Nanobody side chains at the surface of a carp immunoglobulin domain

A surface that mixes exposed hydrophobic side chains with a few charges poses a double problem: a binder must cover the greasy parts closely while leaving buried polar groups with partners. Here that surface belongs to an immunoglobulin domain-containing protein from common carp, Cyprinus carpio carpio, and the binder is a 112-residue nanobody. The structures are modeled, so every binding effect is a prediction, not a measurement.

Target sequence: MKCLNILKIMQLQLHLLIWCRAAETLTDHLTDLGQNVTINCDLDVKEVIWLLLKLLDPPVMILLSSTTSANFYFNKTFKQKYSVQSKHRLFINNVTLDDLGLYYCLTTDFPPKYSDCTRLHITELTEKSKNQHNGRLLSSYLLS

Starting nanobody: EVQLVESGGGLVQAGGSLRLSCVASGINPQWFMNAWYRQPPGNERDWVATIFFGNINYADSVKGRFTVSRDNAKNTLYLQMNSLEPEDTATYYCWDPFIRIWGQGTLVTVSS

Modelled complex:
């Protein structure tokens, strides 16, 4: 009775572990705070859902992108931050620290197909910041 | 014809509880990639919660008071609403990626 739901939860947890391993081989997209960024979706399908995964947070469904109908934002506040370009590309406006993380697109079929992951992270403020009194806190943030 | 049918709304005093239900006609959704929304009178539809497989995200305004659950044997998605406040007054809708058409919703009125 509850075994099928448990197996589906375990399957999602396995997918998350695969995501963590794939992050070591994924496309790194280095940017600076305040820049605009476009992330590719490598799925050639009519519809995808864009996801953001941050460490220790549940995956966030951002929007559904469609080539045949209107796009759908899961939260209307996402319209200020995200938009969709051709081929399901995700445009991210004015990057902040809250926007950093792992981005996937996936199909709406069951089971869904997942794209390769893009890791959006900042160019480290590295050697200069690490040599300063507060560099320990900044280094810890950049490593997270 | 496939559509979502919301039910369980009504008039309730502040501090009270309601359980909303969502069913689909014509298909059996797996309730893995879904959402709840609400539309306060005279306002735009607002996000309440998203479901991504076993992971649920809640809007800050309802976190700790509302709980999403599902019963796939009954093909039903639920929204348990506790500690209701007058600002929770709205028509509530569920969403499914395959259906896309909004149902009629179910009206929740919370009196002070």
């Amino acid at each position: 009775m509850k075994c099928l739901n448990i197996l589906k939860i375990m399957q999602l947890q396995l997918h998350l572990l695969i995501w963590c391993r794939a992050a070591e081989t994924l496309t790194d997209h280095l940017t600076d705070l305040g820049q605009n960024v476009t992330i590719n979706c490598d799925l050639d399908v009519k519809e995808v859902i864009w996801l953001l995964l941050k460490l220790l947070d549940p995956p966030v469904m951002i929007l559904l992108s469609s080539t045949t109908s209107a796009n759908f934002y899961f939260n209307k506040t996402f319209k200020q931050k995200y938009s969709v370009q051709s081929k399901h590309r995700l445009f991210i406006n004015n990057v902040t620290l809250d926007d950093l993380g792992l981005y996937y697109c996936l199909t709406t079929d069951f089971p869904p197909k997942y794209s390769d992951c893009t890791r959006l992270h900042i160019t480290e403020l590295t050697e200069k910041s690490k040599n300063q009194h507060n560099g320990r806190l900044l280094s810890s943030y950049l490593l997270s | 014809e496939v559509q979502l049918v919301e039910s369980g709304g009504g008039l309730v005093q502040a501090g009270g509880s309601l359980r909303l239900s969502c069913v689909a006609s014509g298909i059996n959704p797996q309730w893995f990639m879904n959402a709840w929304y609400r539309q306060p009178p005279g306002n735009e539809r607002d996000w309440v919660a998203t479901i991504f497989f076993g992971n649920i995200n809640y809007a800050d305004s309802v976190k700790g008071r509302f709980t999403v659950s599902r019963d796939n044997a009954k093909n039903t998605l639920y929204l348990q609403m506790n500690s209701l406040e007058p600002e929770d007054t709205a028509t509530y809708y569920c969403w499914d990626p395959f259906i896309r058409i909004w149902g009629q919703g179910t009206l929740v009125t919370v009196s002070s």

Numbering runs sequentially along each chain, with no antibody scheme. Replacements are always in the binder, and each design is built on and compared with the template, the best sequence so far.

In silico, the affinity of Phe32Tyr + Asn57Met falls far below the template's. In the template, CDR1's Phe32 rests against target Phe110, while CDR2's Asn57 meets target Pro58 and hydrogen-bonds to the Pro59 backbone. Methionine cannot reproduce an amide's hydrogen bonding, a possible cost, but the variant has no reliable placement to inspect.

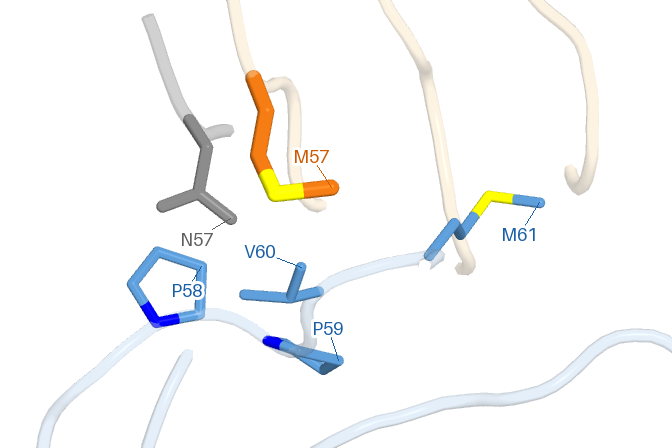
Asn57Met near target Pro58, Pro59 and Met61, with the old side chain gray, the new one orange and target residues blue. Dashes in these pictures mark polar contacts in a single prediction; a bond that most other predictions lack is treated as absent in the text.

With Phe53Val + Arg100His, the binder likely ranks far below the template. CDR2's Phe53 lies against target Phe110 and Pro112. CDR3's Arg100 forms a salt bridge with target Glu47, contacts Leu64 and hydrogen-bonds to Ser69. Both new side chains are shorter, and histidine is usually neutral, so either could explain why no dependable complex emerges.

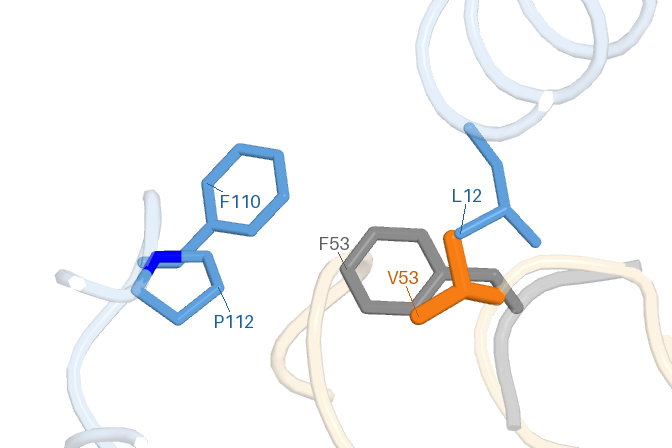
Phe53Val overlaid on the template's pose, near target Phe110 and Pro112.

Judged against the template, Thr50Ser + Phe98Trp confers greatly diminished predicted binding. CDR2's Thr50 fits against target Met61 and Phe74, and CDR3's Phe98 against target Thr108. Serine gives up a methyl group while tryptophan demands more room. The variant's position is uncertain, so both a gap and crowding remain possible.

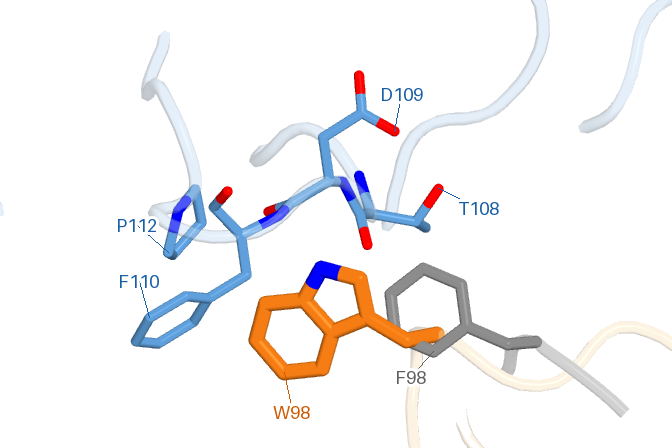
Phe98Trp beside target Thr108, Asp109 and Phe110.

The predicted outcome for Asn55Ile + Arg100Ala, relative to the template, is a large loss. CDR2's Asn55, next to target Pro59, becomes branched and nonpolar. Alanine leaves binder position 100 without the charge or reach to pair with target Glu47. That is a plausible cause, though no trustworthy geometry supports it.

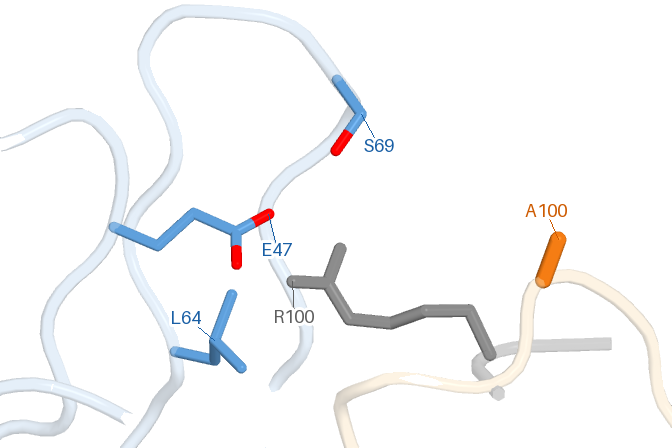
Arg100Ala overlaid on the template's pose, near target Glu47, Leu64 and Ser69.

Against the modeled target, Trp95Gln + Phe98Ala performs far worse than the template. CDR3's Trp95 covers target Leu64, Phe72 and Phe74, a hydrophobic patch that glutamine seems poorly suited to bury. The ring beside target Thr108 disappears too, and the binder finds no convincing position.

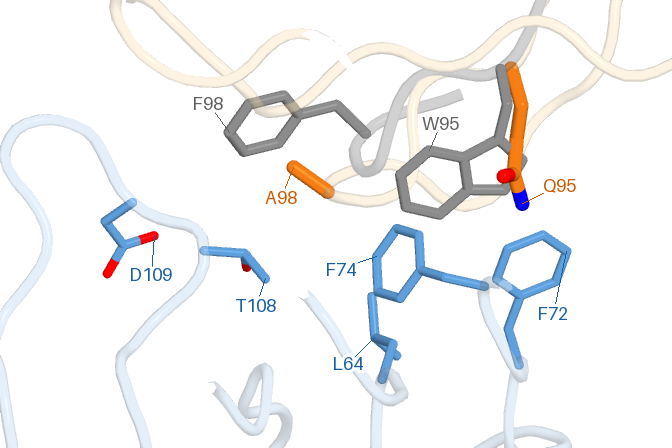
Trp95Gln + Phe98Ala overlaid on the template's pose, near target Leu64, Phe72, Phe74 and Thr108.

The sequence containing Phe52Leu + Phe53Asn is expected to bind far more loosely than the template. CDR2's Phe52 nestles among target Leu51, Pro59, Met61 and Leu106, with its neighbor Phe53 against target Phe110 and Pro112. Removing both rings probably sacrifices much nonpolar contact, although the resulting arrangement is unresolved.

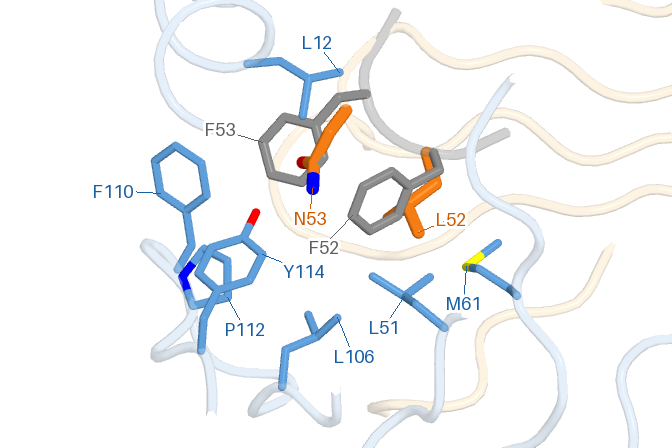
Phe52Leu + Phe53Asn overlaid on the template's pose, near target Leu51, Met61, Leu106, Phe110 and Pro112.

In silico, the affinity of Asn34His + Phe98Gln rises far above the template's. CDR1's position 34 only grazes target Met61 before and after, and Gln98 retains little of the old ring's contact with target Thr108. Binder Pro97 now meets target Ile49, while binder Trp95 loses target Leu64. The CDR3 loop may sit more comfortably, but these contacts do not explain so large a gain, and neither replacement can be credited alone. Both carry forward in the new template.

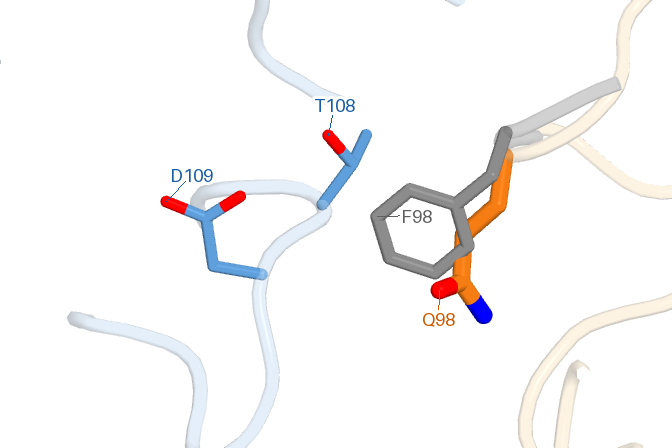
Phe98Gln beside target Thr108 and Asp109.

With Phe32Gly + Arg100Leu, the binder likely ranks far below this template. Glycine removes the ring that meets target Phe110. Leucine can replace neither the salt bridge to target Glu47 nor the hydrogen bonds Arg100 now makes to target Ser69 and the Ala70 backbone. Either loss could underlie the lack of a credible complex.

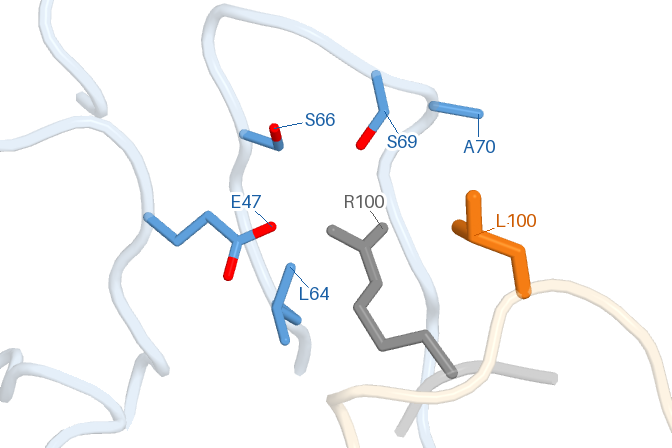
Arg100Leu overlaid on the template's pose, near target Glu47, Leu64, Ser69 and Ala70.

Judged against the template, Phe52Leu + Asn57Tyr confers diminished predicted binding. Leu52 merely brushes target Leu51, where phenylalanine filled a hydrophobic cluster. Tyr57 leans on target Pro59 without the former backbone hydrogen bond. The binder shifts: its Pro97 gains target Thr108, but its framework Tyr37 loses target Phe72 and a hydrogen bond to the Phe74 backbone, and its Glu44 loses a salt bridge to target Lys76. Changes in one loop can apparently unseat distant contacts.

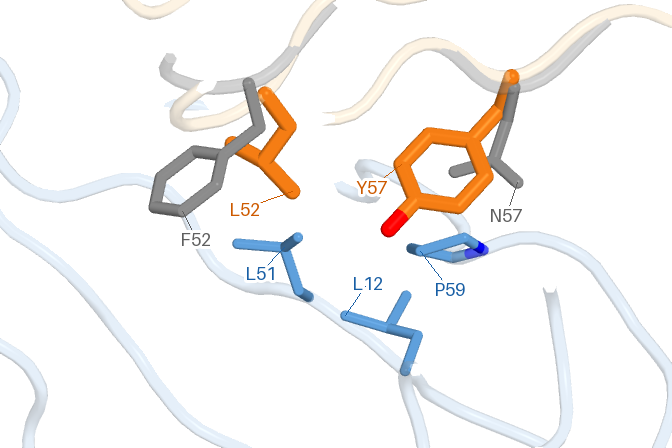
Phe52Leu + Asn57Tyr near target Leu51 and Pro59, with the template overlaid on the new pose.

The predicted outcome for Phe52Leu + Asn57Phe, relative to the template, is a large loss. Again the binder gives up the ring beside target Leu51 and the amide beside target Pro59, this time without settling anywhere definite. Only a hydroxyl separates it from the previous design, suggesting that in this background position 57 benefits from a polar group.

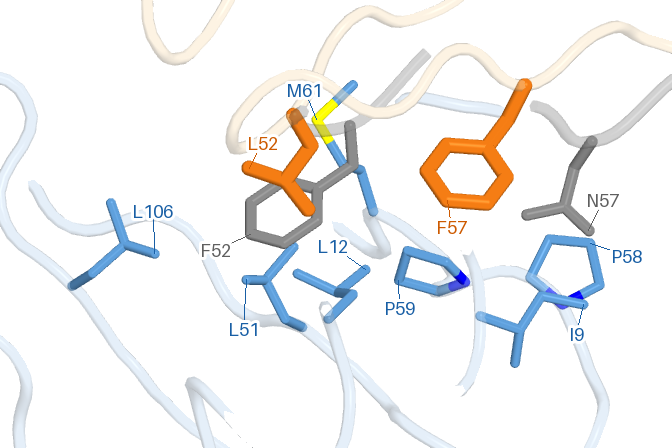
Phe52Leu + Asn57Phe near target Leu51, Pro58, Pro59 and Met61.

Against the modeled target, Phe32Trp + Arg100Gln performs far worse than the template. Trp32 extends beyond target Phe110 to Leu106, Thr108 and Pro112. Binder Met33 loses target Leu106, while binder Trp95 regains target Leu64. Gln100 keeps only a hydrogen bond to target Glu47. Broader aromatic contact may fail to repay the lost charge pair, or the larger ring may itself be a burden.

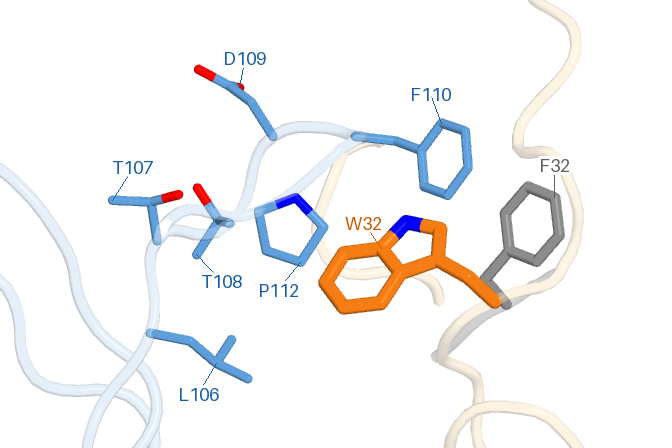
Phe32Trp beside target Leu106, Thr108, Phe110 and Pro112.

The sequence containing Asn55Arg + Asn57Val is expected to bind far more loosely than the template. Asn55 currently touches target Pro59 and hydrogen-bonds to target Gln13. Arginine brings bulk and charge there, while valine cannot make the side-chain hydrogen bonds of Asn57. With the binding mode in doubt, their effects cannot be separated.

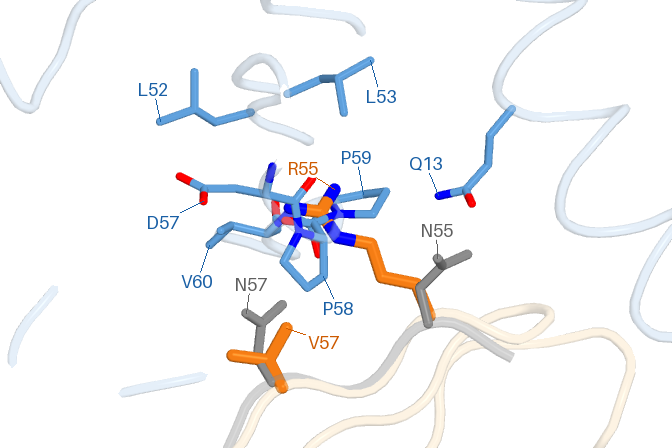
Asn55Arg + Asn57Val overlaid on the template's pose, near target Gln13, Pro58 and Pro59.

In silico, the affinity of Asn55Ser + Pro97Thr improves over the template's. Ser55 gives up target Gln13 and only skims Pro58 and Pro59. Thr97 meets target Phe74, whereas proline met target Ile49. Binder Arg100 loses its hydrogen bonds to target Ser69 and Ala70, suggesting that these are dispensable. Releasing proline's backbone constraint may help CDR3 settle, though serine could contribute as well. Both replacements join the template.

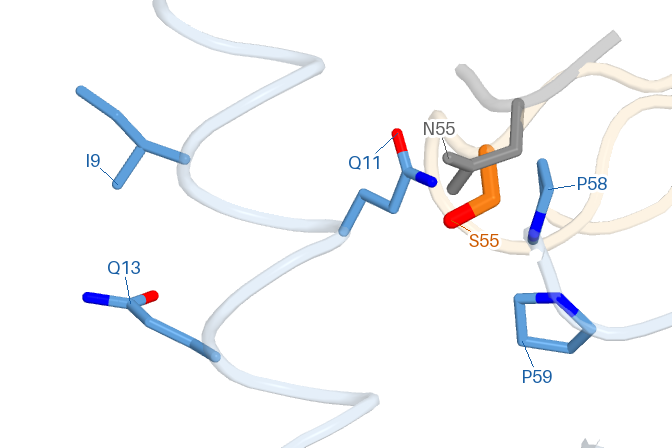
Asn55Ser near target Gln13, Pro58 and Pro59.

With Ile51Trp + Gly54Ile, the binder likely ranks below the updated template. CDR2's position 51 stays marginal to target Met61. Gly54 hardly reaches target Gln11, whereas Ile54 contacts target Met10 and Leu14. The added contacts do not explain the decline; perhaps the loop needs glycine's flexibility or cannot house tryptophan.

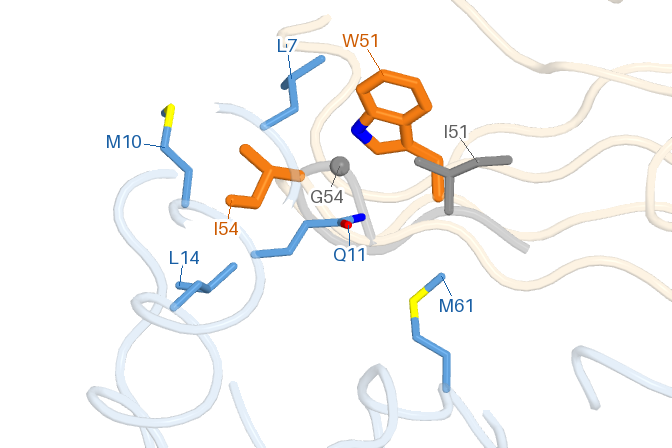
Ile51Trp + Gly54Ile near target Met10, Gln11, Leu14 and Met61.

Judged against the template, Phe53Asn + Ser55Arg confers greatly diminished predicted binding. Phe53 now sits against target Leu14 and Pro112, nonpolar partners that offer asparagine little. Arginine also puts a long, charged chain beside target Pro58 and Pro59. Both replacements have appeared in earlier losses, and again no arrangement is well supported.

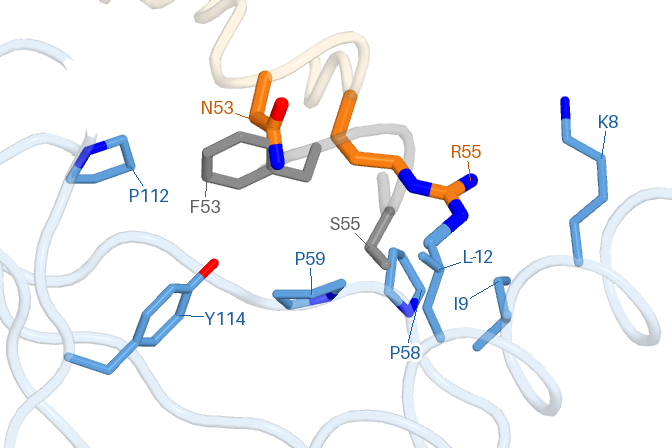
Phe53Asn + Ser55Arg near target Pro58, Pro59 and Pro112.

The predicted outcome for Phe52Tyr + Ser55Asn, relative to the template, is a large loss. Tyr52 keeps the old ring's partners and adds a hydrogen bond to target Tyr114. Asn55 lies closer against target Pro58 and Pro59, but binder Thr97 loses target Phe74. Burying a hydroxyl may cost more than its bond returns, although undoing the serine replacement could also matter.

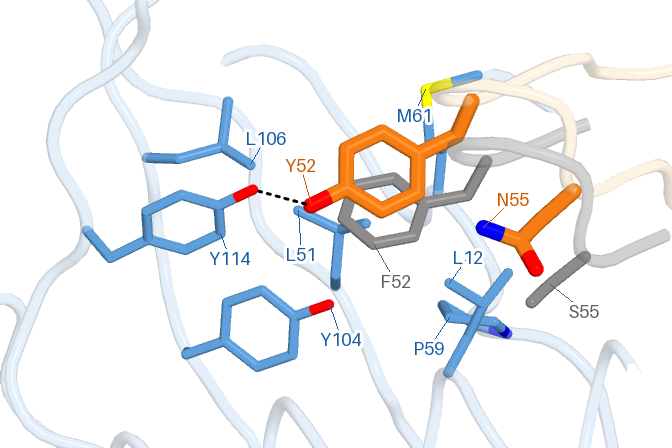
Phe52Tyr + Ser55Asn near target Leu51, Pro59, Met61, Leu106 and Tyr114.

The best design overall carries Asn34His + Asn55Ser + Pro97Thr + Phe98Gln. It is predicted to bind far better than the starting nanobody, through a confidently modeled interface.

Its sequence: EVQLVESGGGLVQAGGSLRLSCVASGINPQWFMHAWYRQPPGNERDWVATIFFGSINYADSVKGRFTVSRDNAKNTLYLQMNSLEPEDTATYYCWDTQIRIWGQGTLVTVSS

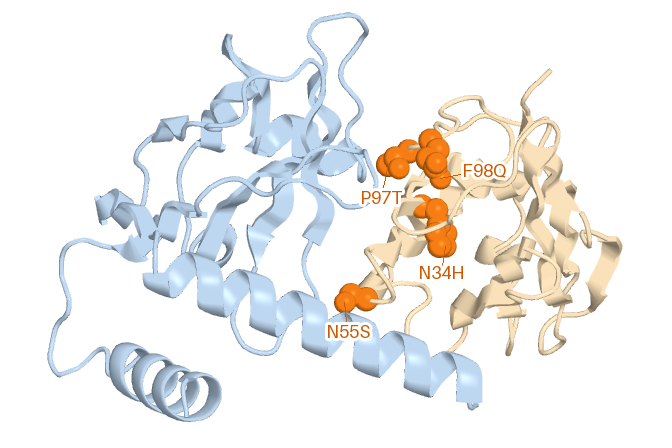
The whole final complex, with the target pale blue, the binder pale orange and side chains differing from the start as orange spheres.

For this target, the predictions favor hydrophobic coverage flanked by matched charges. Binder Phe52 fills the cluster of target Leu51, Pro59, Met61 and Leu106, with binder Met33 alongside. Binder Phe32 covers target Phe110, and binder Phe53 covers target Leu14 and Pro112. Binder Tyr37, Thr50, Trp95, Thr97 and Trp102 surround target Phe72 and Phe74. The favored polar anchors are binder Arg100 against target Glu47, binder Glu44 and Asp46 against target Lys76, and binder Asn57 and Tyr37 against the target backbone, though the framework contacts are never tested by replacement.

The predictions also favor His34 with Gln98, and Ser55 with Thr97, each as a pair. They disfavor designs that shrink or add polarity to the contacting aromatics, replace Arg100 or Asn57, or add bulk at binder positions 51, 54 and 55. Because every design changes two residues, these preferences remain inferences, and extra contacts alone do not signal better predicted binding.